The target is an acyl carrier protein from Bdellovibrionota, a member of the family that ferries acyl chains during fatty acid synthesis. The site is a largely helical surface with adjoining loops, where hydrophobic and charged side chains mix.

Target sequence: MVQEELISKINVTLSEEFELPIEKLTSEAHLVDDLGLDSLDAVDMLVHIEDELGMKLDVEKVQHARTLGDIYKLIGEVSSDSN

Starting antibody Fv: VH: QVQLVESGGGVVQPGRSLRLSCAASGFTSSGQPMHWVRQAPGKGLEWVAIISRDGDRKYYADSVKGRFTISRDNSKNTLHLQMNSLRAEDTAIYYCAREQYDEDGGLRFPLIAVWGQGTTVTVSS VL: QSVLTQPPSVSEAPRQRVTISCSGSSSNIELLLVNWYQQFPGKAPKLLIYYTSDRASGVSDRFSGSKSGTSASLAISGLQSEDEAYYYCAAIFRYSHLTVFGGGTKLTVL

Backbone model:
């Protein structure tokens, strides 16, 4: 499993679902301040990411996420644990 | 400091309509999702609706879906609840409520943090 | 939607400790993040605990929250007569945009 492929799929999904330019989707991007997401977007992002993974994220860790890189890290943890 | 003041409550007959308003003050940076929550006399809290910070996305409790419409005007910092086809079971204090922004840029799941004092709606014959 | 179940009332003597539970009512529905509110008679609710265990600004460290499995708890230590109020839990379930409140718990300090 290649984490770069998962990140790419997630970024395409976020770009399409939240109408965000793909070039803004970097590890350093702040979810709220740079990407403009609100609490309803948090719920939708969880849905879309979990659909892509076929697994569940730890929501207590998600609610501590500040950057898109934090989300990528959580995705990597879930993919490793499931294998 | 955020303050929320509801208005527009009153006594109406079943089947009639009423429009509630909520004026927000004390926040100047960006809008947050807002909620309506109600409490029938002597009963617990019941969530009614949420609206996204830009106003485009709306979700409702099943008990009011199709009859109530949440809306906002961000230029005036106001929230509204249009209540149509009112029923006796809609009798309650209606609270306007707001989510709290995380100034560190952290993403939050829905969290009702700031409450108004409520406005009373009575639906009776 | 599942109902969040709280005991209708709890009571305890001053300076003692009490806990208030909050549980999903059926099935394997996982509680996401649980919030707790205090409401005095005739007043609006006030946020006490958010995201399971974080205290809202100005809330005494006598109040604490925790979660275990499908159940959450609010604990109040060093009970004072001023703690007499209604306490509500609230949460969203996974994949839902809807907030759900528990039925509320009346706390009496004897």
């Amino acid at each position: 499993m290649v984490q770069e492929e998962l990140i790419s799929k997630i970024n395409v999904t976020l770009s399409e679902e939240f109408e965000l330019p793909i070039e803004k989707l970097t590890s350093e991007a702040h979810l709220v301040d740079d990407l403009g997401l609100d609490s309803l977007d948090a719920v939708d992002m969880l849905v879309h990411i979990e659909d892509e993974l076929g697994m569940k994220l730890d929501v207590e860790k998600v609610q501590h996420a500040r950057t898109l890189g934090d989300i990528y890290k959580l995705i990597g943890e879930v993919s490793s644990d499931s294998n | 400091q955020v303050q929320l003041v509801e208005s527009g409550g009153g006594v109406v007959q079943p089947g009639r309509s009423l429009r509630l308003s909520c004026a927000a003050s004390g926040f100047t940076s960006s809008g947050q999702p807002m909620h309506w929550v109600r409490q029938a006399p002597g009963k617990g809290l019941e969530w009614v609706a949420i609206i996204s910070r830009d106003g485009d996305r709306k979700y409702y409790a099943d008990s009011v879906k199709g009859r109530f419409t949440i809306s906002r005007d961000n230029s005036k910092n106001t929230l509204h609840l249009q209540m149509n086809s009112l029923r006796a079971e809609d009798t309650a204090i209606y609270y306007c409520a707001r989510e709290q922004y995380d100034e560190d840029g952290g993403l939050r799941f829905p969290l009702i943090a700031v409450w108004g004092q409520g406005t009373t709606v009575t639906v009776s014959s | 939607q599942s109902v969040l179940t709280q005991p209708p009332s709890v009571s305890e003597a001053p300076r003692q400790r009490v806990t208030i539970s909050c549980s999903g009512s059926s099935s394997n529905i996982e509680l996401l993040l649980v919030n707790w509110y205090q409401q005095f008679p005739g007043k609006a609710p006030k946020l006490l605990i958010y995201y399971t265990s974080d205290r809202a600004s100005g809330v005494s460290d006598r109040f604490s929250g925790s979660k275990s499995g499908t159940s959450a708890s609010l604990a109040i230590s060093g009970l004072q007569s001023e703690d007499e109020a209604y306490y509500y839990c609230a949460a969203i379930f996974r994949y839902s945009h809807l907030t759900v409140f528990g039925g509320g718990t009346k706390l009496t300090v004897l």

Residues are numbered sequentially along each chain. Binder residues are marked heavy or light, and all others belong to the target. All structures and substitution effects are computed, not measured. Each design is made from and compared with the working design, the best so far.

Following heavy R108T, the complex shows essentially unchanged predicted binding. Heavy Arg108, in CDR-H3, only grazes Ser39 and Ala42, and threonine is similarly peripheral, so there seems little to lose here. The starting Fv remains the working design.

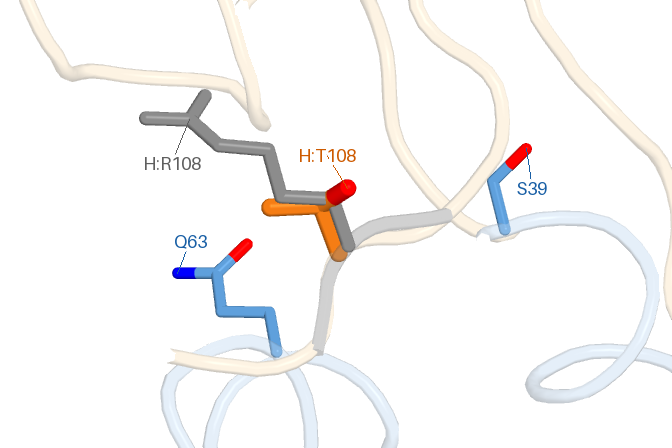
Heavy R108T beside Ser39 and Gln63, with the old side chain gray, the new one orange and target residues blue. Only one of the repeated predictions is pictured each time, with dashes for its possible hydrogen bonds; some don't hold up in repeat predictions, and the text doesn't count them.

The model suggests that heavy D104T/L107I leaves affinity about where it was. In CDR-H3, heavy Asp104 gives up its salt bridge and backbone hydrogen bond to Arg66. Heavy Leu107 lies against Leu31, Val32, Leu37, Asp38 and Ala42, with a main-chain hydrogen bond to Ala65. Isoleucine keeps that bond and the packing against Leu31, Leu37 and Ala42, which may be enough for this greasy pocket. Neither substitution is kept.

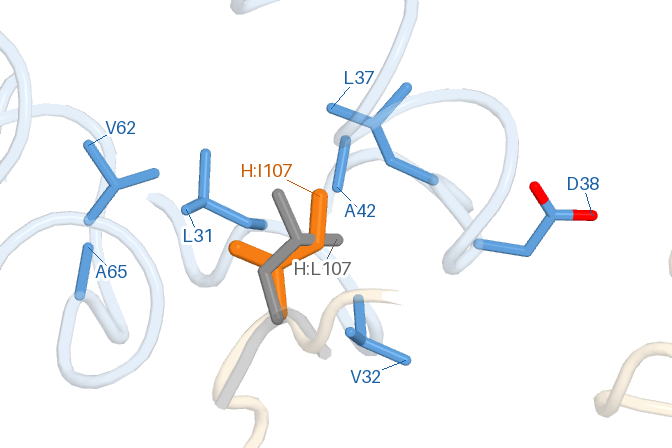
Heavy L107I among Leu31, Val32, Leu37, Asp38, Ala42 and Ala65.

Introducing heavy G106R and light E30D raises predicted affinity. Glycine at heavy 106 has no side chain to offer, whereas arginine lies along His64 and Arg66 and hydrogen-bonds to His64, despite the like charge of Arg66. In CDR-L1, light Glu30 scarcely reaches Lys56, but the shorter aspartate forms a salt bridge with it. Heavy Leu107 also picks up Met45. Either substitution could account for the gain, and both enter the working design.

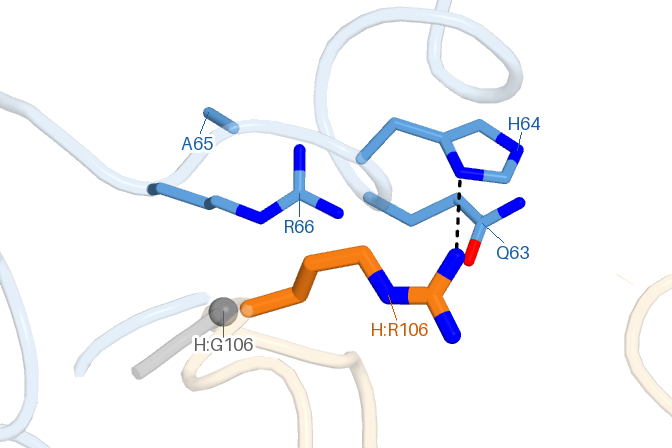
Heavy G106R next to His64, Ala65 and Arg66.

In the predictions, heavy L107S appears to compromise binding. Serine loses the leucine's hydrophobic packing and its main-chain bond to Ala65, leaving only a faint touch on Val32. A small polar side chain probably cannot fill the pocket, and a new salt bridge from heavy Arg57 to Asp38 does not compensate. Leucine stays.

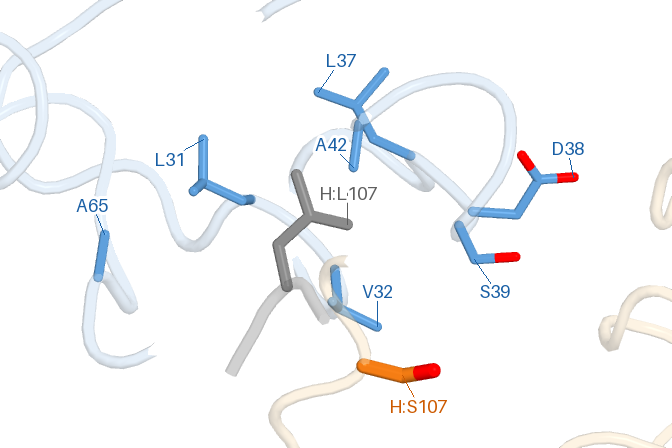
Heavy L107S facing Leu31, Val32, Leu37, Ala42 and Ala65.

Following light L33T, modelled binding is about the same. Light Leu33, in CDR-L1, rests against Gln63, which the smaller threonine only brushes, and light Tyr95 loses its packing against Glu50. These contacts seem to contribute little, and the working design is unchanged.

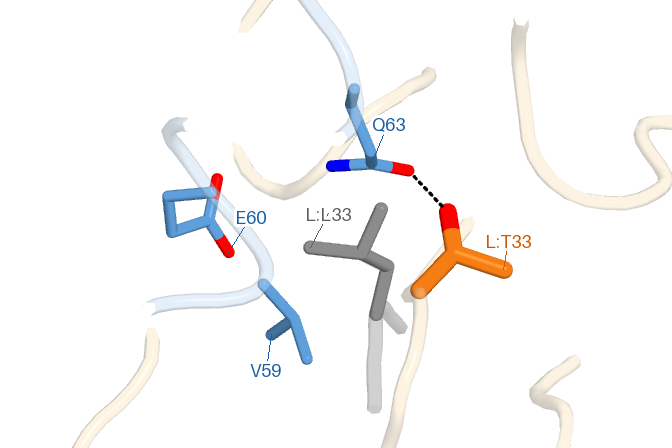
Light L33T near Val59, Glu60 and Gln63.

The model suggests that heavy R106K with light H97W leaves affinity lower than before. Lysine reproduces the arginine's contacts. In CDR-L3, tryptophan reaches Leu46 and Val47 but forfeits the histidine's hydrogen bond to Asp44 and its contact with Leu40. The salt bridge from light Asp30 to Lys56 also disappears. The bulky tryptophan is the likelier cause, although it is not tested alone, and the pair is discarded.

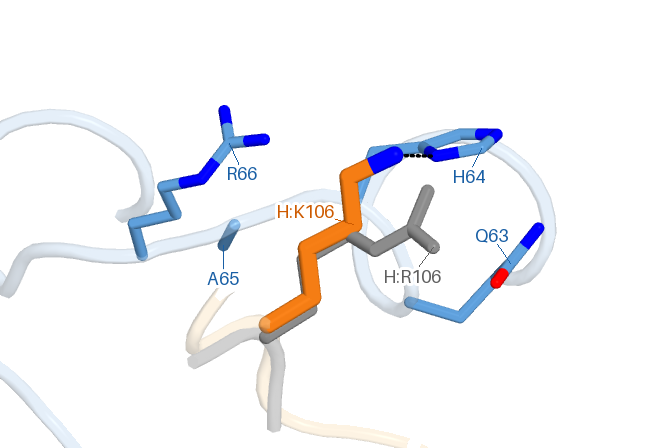
Heavy R106K alongside Gln63, His64 and Arg66.

Introducing heavy S52Y lowers predicted affinity. Heavy Ser52, in CDR-H2, makes only marginal contact with Asp38 and Leu40. Tyrosine presses against both, but its neighbours lose their hold: heavy Pro33 on Asp38, heavy Ile50 on Leu40, and heavy Arg53 its backbone hydrogen bond to Asp38. The ring appears to crowd an already fitted surface, so serine is retained.

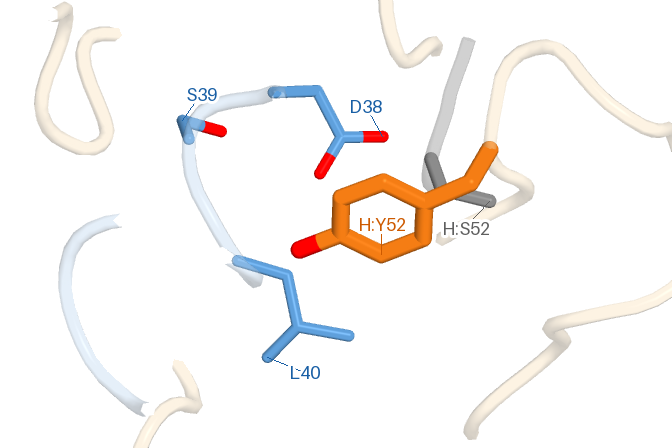
Heavy S52Y against Asp38, Ser39 and Leu40.

Heavy L107Q with light Y95L appears to compromise modelled binding severely. Glutamine keeps the bond to Ala65 and adds one to the Asp38 backbone, but no longer packs against Val32, Leu37 or Met45. In CDR-L3, light Tyr95 lies against Val47 and Glu50 and hydrogen-bonds to Glu50, whereas leucine has no hydroxyl and hardly reaches Val47. Both losses plausibly contribute, and neither substitution is kept.

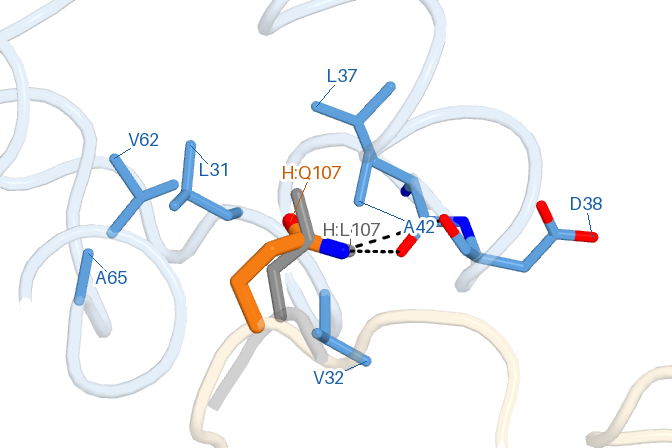
Heavy L107Q among Leu31, Val32, Leu37, Asp38, Ala42 and Ala65.

Following light L33F, the complex shows improved predicted binding. Where leucine meets only Gln63, phenylalanine spans Val59, Glu60 and Gln63. Its broad ring probably covers the valine and the aliphatic parts of the polar side chains more fully. This single substitution joins the working design.

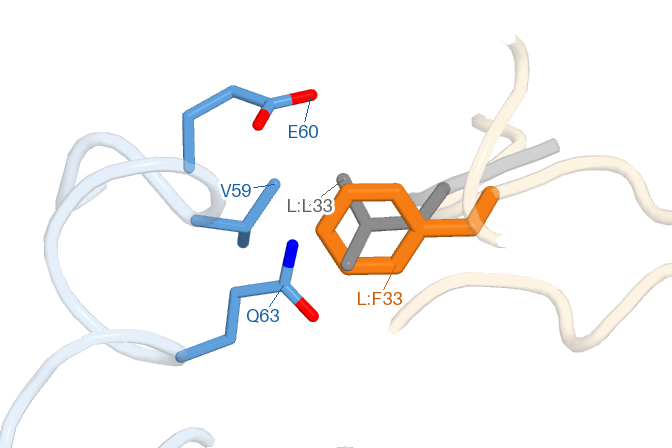
Light L33F with Val59, Glu60 and Gln63.

The model suggests that heavy Y59E/L107T leaves affinity far lower than before. Heavy Tyr59, in CDR-H2, rests on Leu40, while glutamate finds no stable partner and brings negative charge toward an acidic region. Threonine at heavy 107 still bonds to Ala65 but packs only against Ala42. Light Tyr95 also loses its hydrogen bond to Glu50. The loss of hydrophobic cover at both substituted positions is a likely cause, and the pair is dropped.

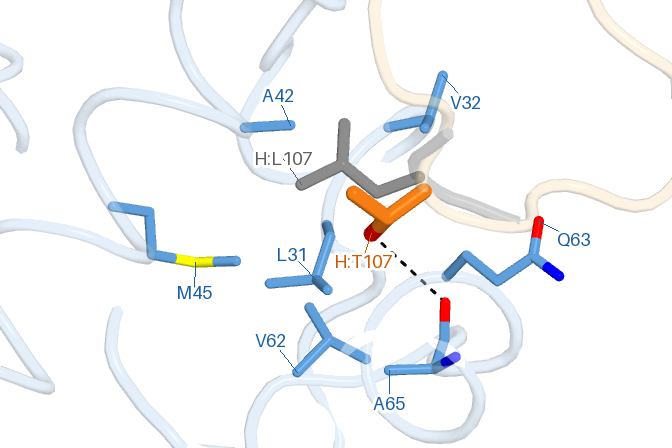
Heavy L107T near Leu31, Val32, Ala42, Met45 and Ala65.

Introducing heavy L107E/R108K sharply lowers predicted affinity. Glutamate keeps Leu31, Ala42 and Met45 but loses Val32, Leu37 and Asp38, and placing a carboxylate in this pocket is probably costly. In the working design, heavy Arg108 now lies against Gln63 and hydrogen-bonds to its backbone, and lysine preserves neither interaction. The effects cannot be separated, and both original residues stay.

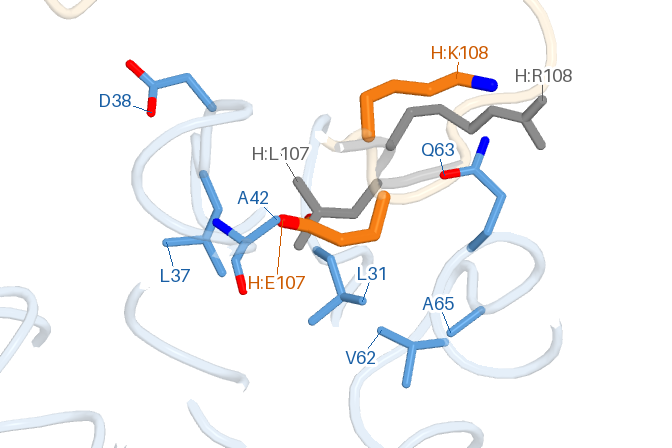
Heavy L107E/R108K with Leu31, Leu37, Asp38, Ala42, Gln63 and Ala65.

In the predictions, heavy R108L/F109M appears to weaken binding. Leucine likewise gives up the arginine's hold on Gln63. Heavy Phe109 sits among Ala42, Val43, Leu46, Val62 and Gln63. Methionine keeps most of these, trades Val62 for Val59 and gains a backbone hydrogen bond to Gln63. A flexible chain may fill this hollow less well than a ring, though the lost arginine could equally be responsible. The pair is not adopted.

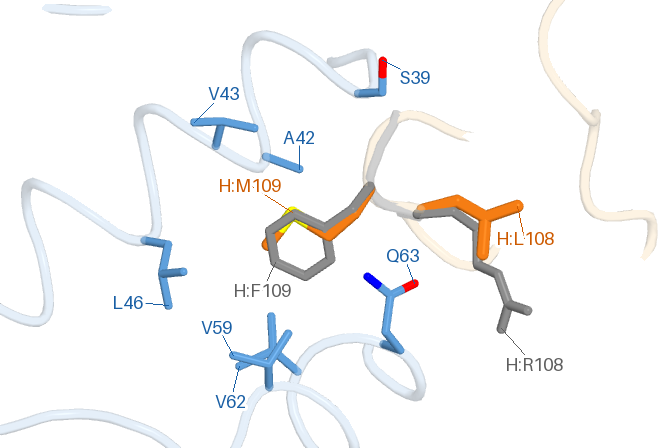
Heavy R108L/F109M beside Ala42, Val43, Leu46, Val59, Val62 and Gln63.

Following heavy D104E, predicted binding is essentially unchanged. The aspartate by now only skims Arg66, and glutamate restores a backbone hydrogen bond without evident benefit. As in the earlier threonine design, the position appears tolerant. Aspartate is retained.

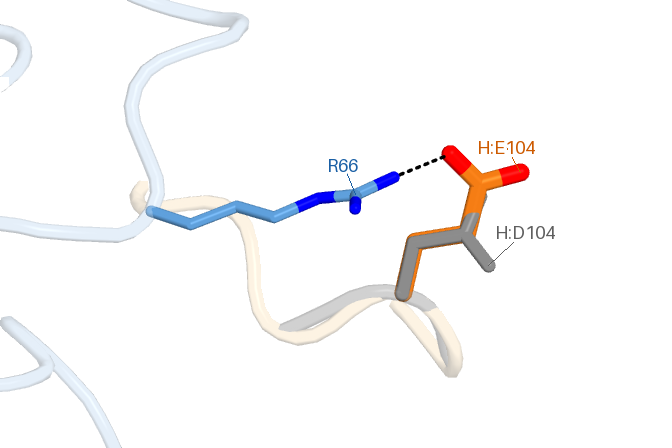
Heavy D104E next to Arg66.

The model suggests that light Y51Q/R94K leaves affinity lower than before. Glutamine in CDR-L2 contacts Gln63 as tyrosine does. Lysine in CDR-L3 keeps the salt bridge to Glu50 but shifts from Lys56 toward Leu46 and Val47. Light Asp30 loses its salt bridge to Lys56, light Tyr95 its hydrogen bond to Glu50, and heavy Arg108 its packing against Gln63. These indirect losses may explain the decline, and the working design stands.

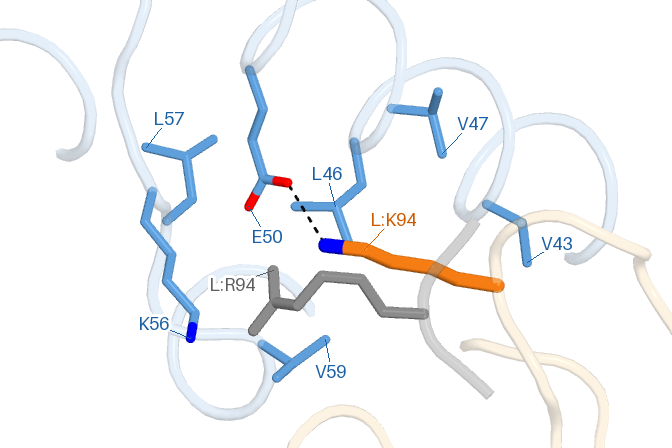
Light R94K near Leu46, Val47, Glu50 and Lys56.

Introducing heavy S52I and light Y95L greatly lowers predicted affinity. Like tyrosine, isoleucine at heavy 52 contacts Asp38 and Leu40 while heavy Pro33 loses Asp38. Heavy Arg53 exchanges its packing and backbone bond to Asp38 for a salt bridge. Leucine at light 95 makes no lasting contact in place of the tyrosine's with Val47 and Glu50. Crowding at one position and a gap at the other probably combine, and neither substitution is kept.

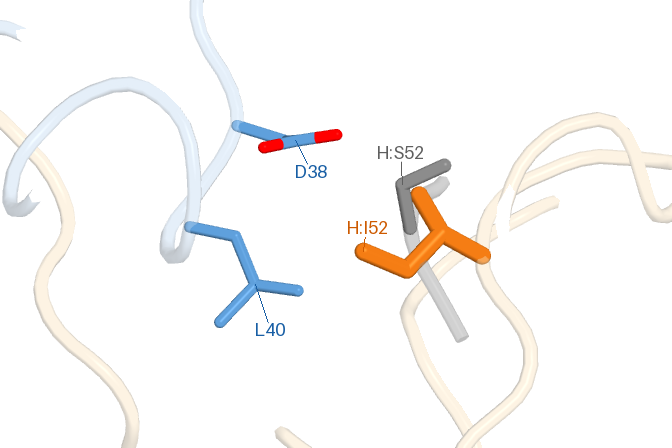
Heavy S52I against Asp38 and Leu40.

Heavy P33V with light Y95W appears to compromise modelled binding. Valine in CDR-H1 still contacts Asp38, and tryptophan keeps a hydrogen bond to Glu50 while extending to Leu46, so the direct contacts do not explain the result. Nearby rearrangement may: heavy Arg53 loses its backbone bond to Asp38, and heavy Leu107 slips off Val32 and Asp38. The pair is discarded.

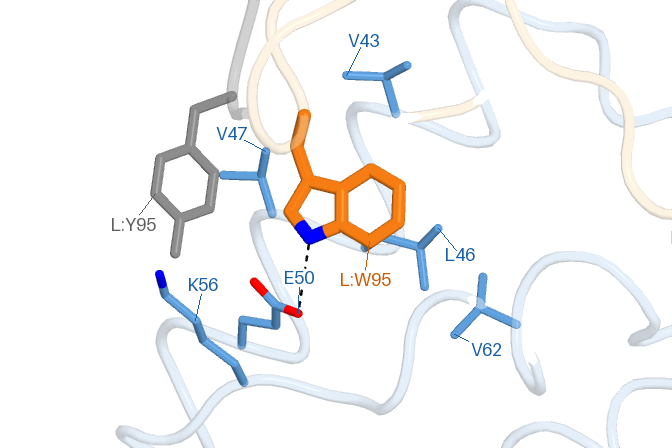
Light Y95W near Leu46, Val47 and Glu50.

The best design overall carries heavy G106R and light E30D/L33F. Its interface is confidently modelled, and its predicted binding is far better than that of the starting Fv.

Final sequence: VH: QVQLVESGGGVVQPGRSLRLSCAASGFTSSGQPMHWVRQAPGKGLEWVAIISRDGDRKYYADSVKGRFTISRDNSKNTLHLQMNSLRAEDTAIYYCAREQYDEDGRLRFPLIAVWGQGTTVTVSS VL: QSVLTQPPSVSEAPRQRVTISCSGSSSNIDLLFVNWYQQFPGKAPKLLIYYTSDRASGVSDRFSGSKSGTSASLAISGLQSEDEAYYYCAAIFRYSHLTVFGGGTKLTVL

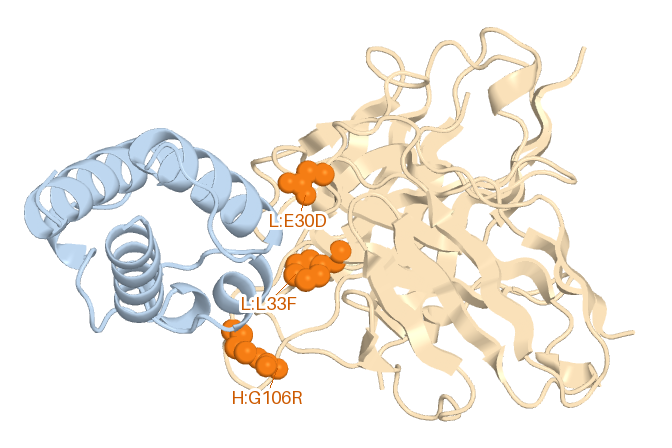
The final complex, with the target pale blue, the binder pale orange and side chains that differ from the start as orange spheres.

For this target, the predictions favor a hydrophobic CDR-H3 core. Heavy 107 suits leucine, or possibly isoleucine, in the pocket formed by Leu31, Val32, Leu37, Ala42 and Met45, and every design with a polar or charged residue there fares worse. Phenylalanine at heavy 109 covers Val43, Leu46 and Val62, and phenylalanine at light 33, spanning Val59, Glu60 and Gln63, gives the only gain traceable to a single substitution.

Around this core, the favored design pairs heavy Arg106 with His64, heavy Arg108 with Gln63, heavy Tyr59 with Leu40, light Asp30 with Lys56, light Arg94 and Tyr95 with Glu50, and light His97 with Asp44, although the support for these comes from paired substitutions. Heavy 104 appears permissive. The predictions favor keeping heavy 52 small and avoiding added bulk that disturbs the contacts around Asp38 and Leu40.